# Side-chain replacements in an antibody Fv directed at MalK

The starting design is an antibody Fv modelled against a largely helical patch of MalK, the trehalose/maltose import ATP-binding protein from Euryarchaeota. All structures and reported effects on binding come from calculation, not experiment. Numbering runs sequentially along each chain.

Target: MPHHLSGGEKKRVAIAGILAMEPQVVVLDEPTAGLDPRGVADLVAFVNRLPDEYGMTVIFSTHQVDLVAEMADFVYVIDQGKVAATGTVEEIFDRPELLARTRLDVPVIPRLIRSLQEEGIAIDMAYTYDGAKKSFFDACTRRP

Starting design: VH: DVQLQESGPGLVKPSQSLSLTCTVTGYSINSNYKWNWIRQFPGNELEWMGYIKHDEDTRYNPSLKSRISITRDTSKNQFFLQLNPVTTEDTATYYCARGGRGHSNLDYWGQGTLVTVSA VL: DIKMTQSPSLMSASPGEKVTMTCSASSSALFSYWYQQKPRSSPKPWIYLTFFLASGVPARFSGSGSGTSYSLTISSMEAEDAATYYCQQRYGRVLTFGAGTKLEIK

Light-chain Leu30 and Phe31 in CDR-L1, with Leu49, Phe51 and Phe52 in CDR-L2, cover a mostly nonpolar surface that includes target Ala16, Leu19, Phe46 and Tyr54. On its polar borders, CDR-H3 reaches target Glu22 and CDR-L3 meets target Asp52 and Glu53. This design is the first lead.

## 1. Light-chain F51L + F52K + R90I

Light-chain Phe51 and Phe52 cover the target helix from Arg12 to Gly17, while Arg90 hydrogen-bonds to the backbone of target Glu53. The variant is predicted to be damaging. It has no reliable pose, so no single replacement can be blamed.

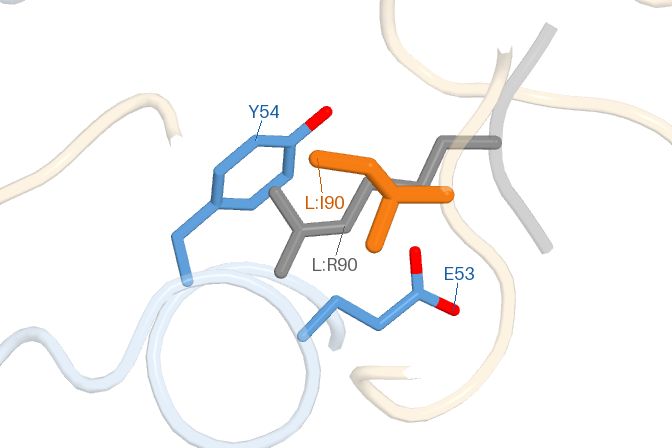
Light-chain R90I near target Glu53 and Tyr54, with the old side chain gray, the new one orange and target residues blue. Only one of the repeated predictions is pictured each time, with dashes for its possible hydrogen bonds; the text counts only contacts that most of the models share.

## 2. Heavy-chain R101S + light-chain L30K + F31Y

Heavy-chain Arg101 forms a salt bridge with target Glu22, and light-chain Leu30 and Phe31 both rest on target Phe46 and Tyr54. Computed binding goes down sharply. No dependable pose emerges, plausibly because charge and a hydroxyl intrude on a nonpolar patch.

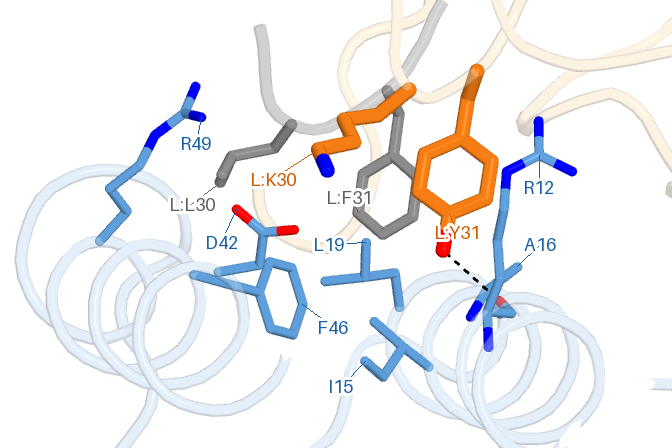
Light-chain F31Y + L30K with target Arg12, Ala16, Leu19 and Phe46.

## 3. Heavy-chain H103S + light-chain R90K

Heavy-chain His103 hydrogen-bonds to target Glu22 and touches Tyr54, while light-chain Arg90 engages target Glu53. The pair is predicted to be advantageous and becomes the current lead.

Ser103 bonds to target Glu22 through both side chain and backbone, and adds a backbone bond to target Leu19. Lys90 keeps the Glu53 bond, though heavy-chain Arg101 loses its salt bridge. The small serine may let CDR-H3 settle closer, but its contribution is not isolated.

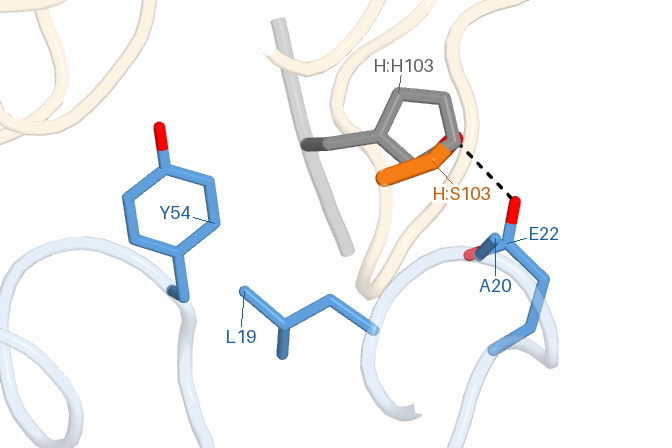
Heavy-chain H103S with target Leu19, Glu22 and Tyr54.

## 4. Heavy-chain R101K + light-chain L30N + F31Y

Heavy-chain Arg101 now hydrogen-bonds to target Glu22, Pro23 and Gly55, while light-chain Leu30 and Phe31 cover target Phe46 and Tyr54. The predicted damage is severe, leaving no trustworthy pose. Added polarity in CDR-L1 is again a likely cause.

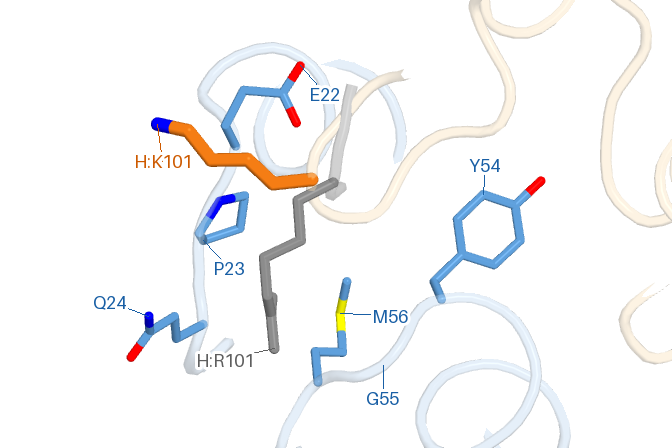
Heavy-chain R101K laid onto the earlier pose, near target Glu22, Pro23 and Gly55.

## 5. Light-chain F31Y + F52L

Light-chain Phe31 lies against target Ala16, Leu19, Phe46 and Tyr54, and Phe52 against target Ala16 and Gly17. Computed binding goes down. The antibody shifts to a different pose, with Tyr31 on target Glu70 and Leu52 on target Ala41 and Asp42. The original pocket may accommodate a hydroxyl poorly.

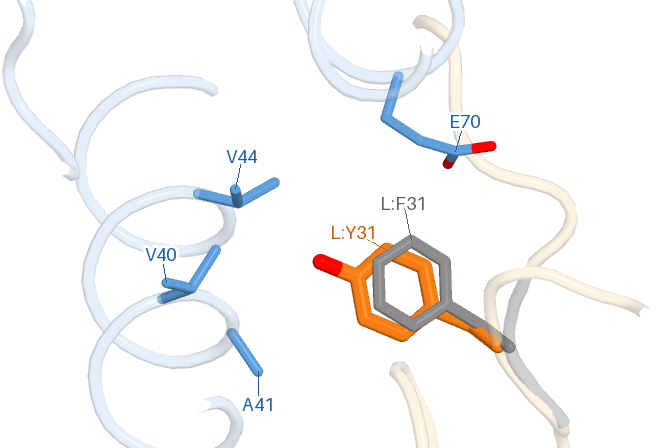
Light-chain F31Y with the old binder laid onto the new pose, near target Val40, Ala41, Val44 and Glu70.

## 6. Heavy-chain G102I + light-chain F51L + G92S

Heavy-chain Gly102 and light-chain Gly92 make backbone bonds to target Glu22 and Glu53, respectively. Light-chain Phe51 spans target Arg12, Val13 and Ala16. This combination is predicted to be damaging.

Ile102 gains packing on target Leu19, Pro23 and Met56, but Leu51 reaches only Val13 and Ser92 merely grazes Glu53. Heavy-chain Ser103 and light-chain Leu30 each lose a backbone bond. These losses apparently outweigh the gain.

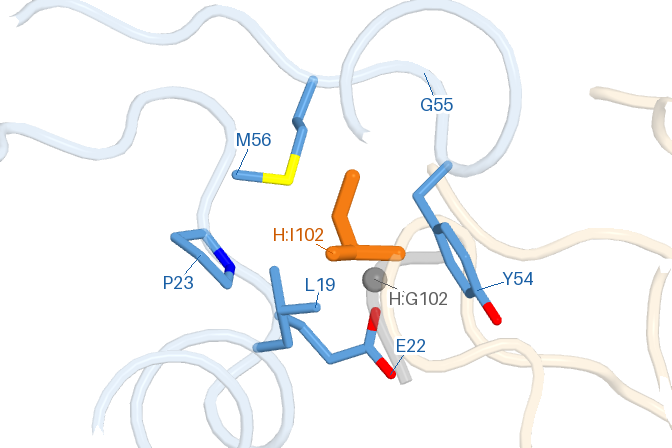
Heavy-chain G102I with target Leu19, Glu22, Pro23 and Met56.

## 7. Heavy-chain N32L + light-chain A29Y

Heavy-chain Asn32 only brushes target Gln24, as light-chain Ala29 does target Arg49. Computed binding falls steeply, and no reliable pose remains. Such faint contacts do not explain the result, although the bulky tyrosine could distort CDR-L1.

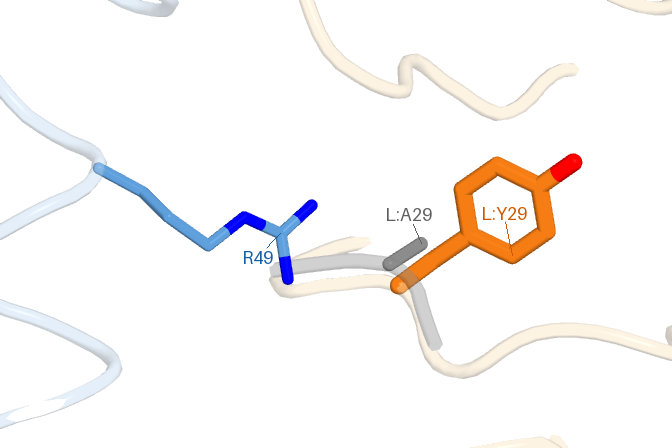
Light-chain A29Y beside target Arg49.

## 8. Light-chain L30M + K90Y

Light-chain Leu30 sits among target Phe46, Arg49, Leu50 and Tyr54, while Lys90 bonds to the backbone of target Glu53. The variant is predicted to be damaging.

Tyr90 keeps that bond and adds one to target Arg49. Met30, however, packs only against target Arg12 and Phe46, and light-chain Phe31 leaves target Tyr54. Leucine's branched shape may fill this site better.

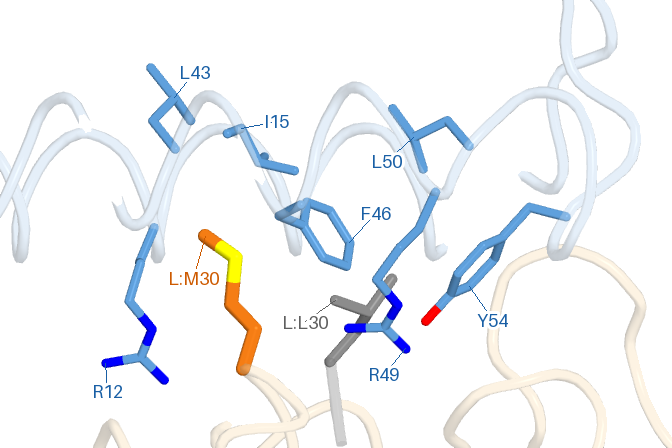
Light-chain L30M with target Arg12, Phe46, Arg49, Leu50 and Tyr54.

## 9. Light-chain S28D + R93K

The backbone of light-chain Ser28 bonds to target Arg49, and light-chain Arg93 forms a salt bridge with target Asp52. The replacements are predicted to be tolerated, with essentially no change, and the current lead stands.

Asp28 preserves the backbone bond, while Lys93 trades the salt bridge for a bond to the Asp52 backbone. That charge pair therefore seems dispensable.

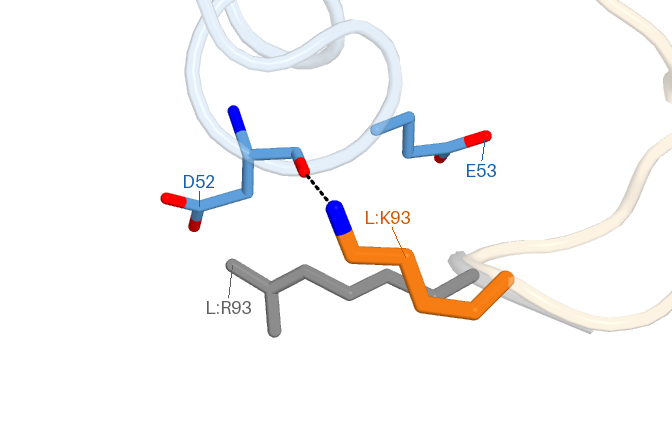
Light-chain R93K with target Asp52 and Glu53.

## 10. Light-chain F31Y + K90R + G92D

Light-chain Phe31 occupies its nonpolar pocket, while Lys90 and Gly92 both bond to target Glu53. Computed binding goes down markedly.

Tyr31 bonds to the backbone of target Arg12 but loses target Tyr54. Arg90 reproduces the lysine's contacts, and Asp92 makes no stable contact. Both the hydroxyl and a carboxylate near acidic target Asp52 and Glu53 may be costly.

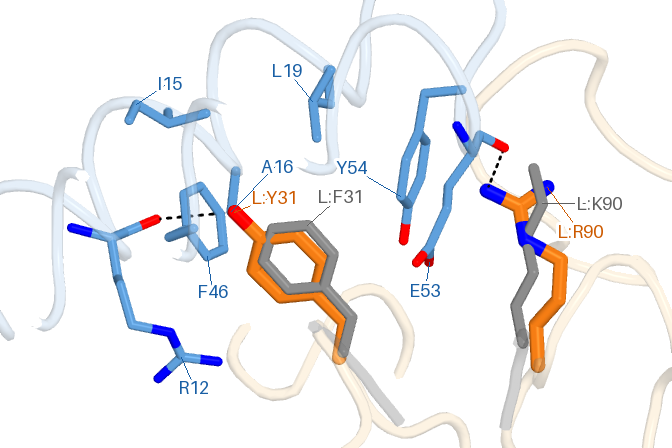
Light-chain F31Y + K90R with target Arg12, Phe46, Glu53 and Tyr54.

## 11. Heavy-chain S104K + light-chain K90I

Heavy-chain Ser104 and light-chain Lys90 both touch target Tyr54, and Lys90 also bonds to target Glu53. Computed binding goes up, making this the current lead.

Lys104 and Ile90 both pack on Tyr54, while light-chain positions 90 and 92 give up their Glu53 bonds. More hydrocarbon around the ring may compensate. Ile90 also appeared in variant 1, so it is evidently acceptable in the right company.

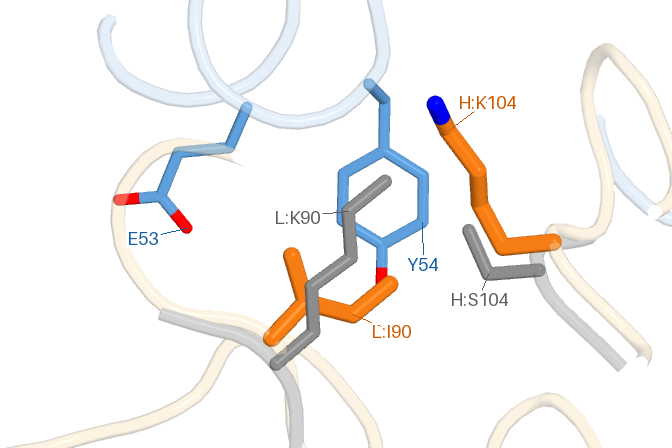
Light-chain K90I + heavy-chain S104K with target Glu53 and Tyr54.

## 12. Light-chain Y33N + F52D + Y91F

Light-chain Tyr33 hydrogen-bonds to target Tyr54, Phe52 covers target Ala16, Gly17 and Ala20, and Tyr91 skims target Arg49 and Glu53. The set is predicted to be highly damaging and yields no credible pose. Aspartate probably suits the nonpolar helix poorly, and asparagine may be too short to reach Tyr54.

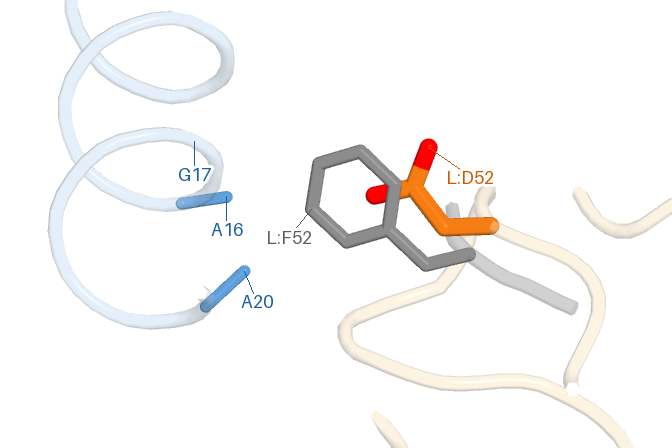
Light-chain F52D laid onto the earlier pose, near target Ala16, Gly17 and Ala20.

## 13. Heavy-chain R101K + light-chain F52M + R93K

Heavy-chain Arg101 engages target Glu22, light-chain Phe52 covers target Ala16, Gly17 and Ala20, and light-chain Arg93 bonds to the backbone of target Pro51 and Asp52. Computed binding declines.

Lys101 keeps only its backbone bond, Met52 loses Ala16, and Lys93 hardly reaches Asp52. Since R93K was tolerated in variant 9, the other replacements or accumulated small losses may be responsible.

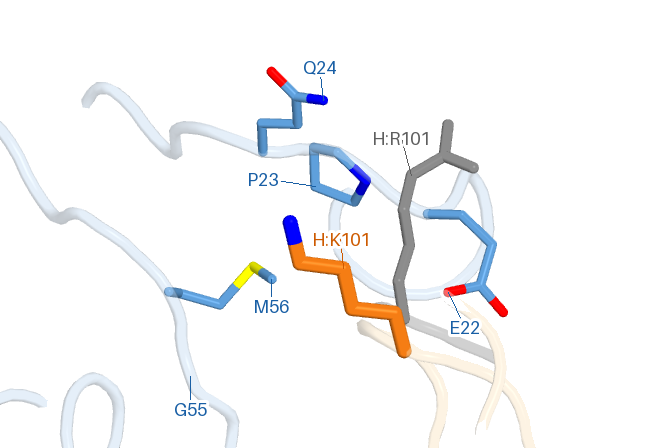
Heavy-chain R101K with target Glu22, Pro23 and Gly55.

## 14. Heavy-chain G102I + light-chain F52L + G92Q

Heavy-chain Gly102 offers target Glu22 only a backbone bond. Light-chain Phe52 lies on the target helix around Ala16, and Gly92 now scarcely meets target Asp52 and Glu53. The variant is predicted to be advantageous and becomes the current lead.

Ile102 keeps the bond and packs against target Leu19, Glu22, Pro23 and Met56. Leu52 retains Ala16, Gln92 has no lasting contact, and light-chain Ser28 gains a bond to target Arg49. The isoleucine is the likeliest contributor, and unlike in variant 6 it is accompanied by light-chain Phe51.

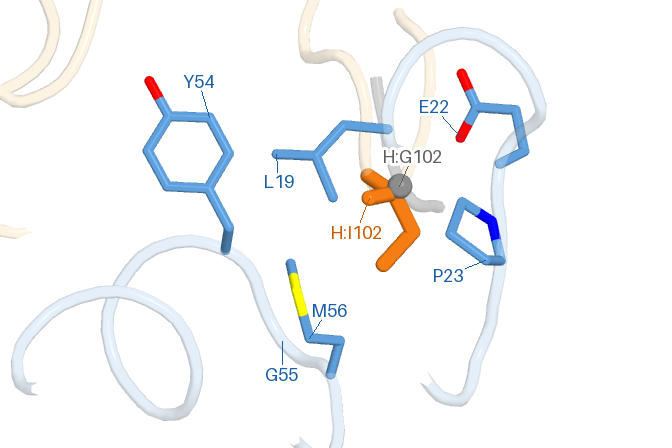
Heavy-chain G102I with target Leu19, Glu22, Pro23 and Met56.

## 15. Light-chain L30W + L52I

Light-chain Leu30 contacts target Phe46, Arg49, Leu50, Glu53 and Tyr54, while Leu52 touches target Ala16. A large drop in computed binding follows.

Ile52 adds target Ala20, but Trp30 packs only on Phe46, despite a backbone bond to target Arg12. Light-chain Ser28 loses Arg49 and Phe31 loses Tyr54, suggesting that the oversized indole displaces CDR-L1.

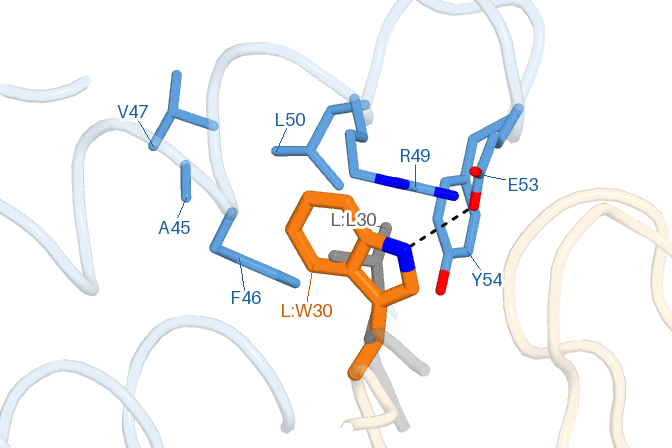
Light-chain L30W with target Phe46, Arg49, Leu50 and Tyr54.

## 16. Heavy-chain K104R + light-chain F31R + Y48S

Heavy-chain Lys104 rests on target Tyr54, light-chain Phe31 fills its pocket, and light-chain framework residue Tyr48 touches target Ala20. The replacements are predicted to be severely damaging. The pose becomes uncertain, perhaps chiefly because Arg31 would bury a charge among nonpolar residues.

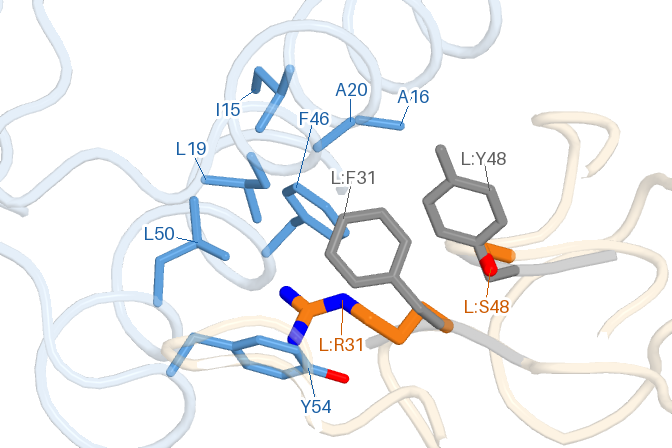
Light-chain F31R + Y48S laid onto the earlier pose, near target Leu19, Ala20, Phe46 and Tyr54.

## 17. Light-chain L30Y + F51R

Light-chain Leu30 nestles between target Phe46 and Tyr54, and Phe51 lies on target Arg12 and Val13. Computed binding goes down substantially, with no convincing pose. Tyrosine may crowd the leucine's site, and arginine could be repelled by target Arg12.

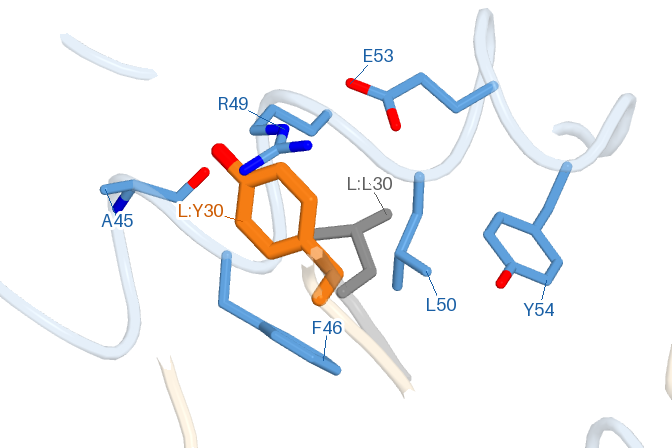
Light-chain L30Y laid onto the earlier pose, near target Phe46, Arg49, Leu50 and Tyr54.

## What the target favors

The best design overall is variant 14, carrying heavy-chain G102I + H103S + S104K and light-chain F52L + R90I + G92Q. Its predicted binding is far better than that of the start, and its modelled interface is moderately confident.

Final design: VH: DVQLQESGPGLVKPSQSLSLTCTVTGYSINSNYKWNWIRQFPGNELEWMGYIKHDEDTRYNPSLKSRISITRDTSKNQFFLQLNPVTTEDTATYYCARGGRISKNLDYWGQGTLVTVSA VL: DIKMTQSPSLMSASPGEKVTMTCSASSSALFSYWYQQKPRSSPKPWIYLTFLLASGVPARFSGSGSGTSYSLTISSMEAEDAATYYCQQIYQRVLTFGAGTKLEIK

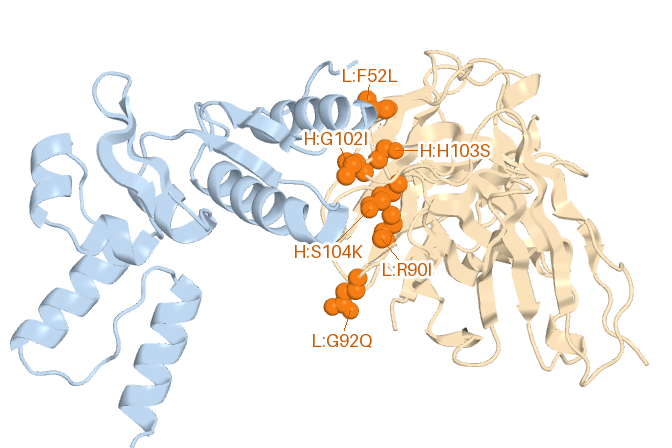
The final complex, with the target pale blue, the binder pale orange and side chains that differ from the start as orange spheres.

Because replacements always came in groups, individual preferences remain inferences. The predictions favor a nonpolar core of light-chain Leu30 and Phe31 against target Phe46 and Tyr54, with light-chain Phe51 over target Arg12 and Val13. Every variant altering one of these three lowers computed binding. Light-chain Tyr33 supplies a hydrogen bond to target Tyr54, and light-chain position 52 accepts phenylalanine or leucine against target Ala16.

In the heavy chain, the predictions favor Arg101 and a small, polar Ser103 bonding around target Glu22, a branched hydrophobic residue at 102 against target Leu19, Pro23 and Met56, and lysine at 104 beside target Tyr54. The starting salt bridges appear expendable. The changes to avoid are added charge or hydroxyl groups over the nonpolar patch, bulky rings at light-chain positions 29 and 30, and probably an acidic residue facing target Asp52 and Glu53.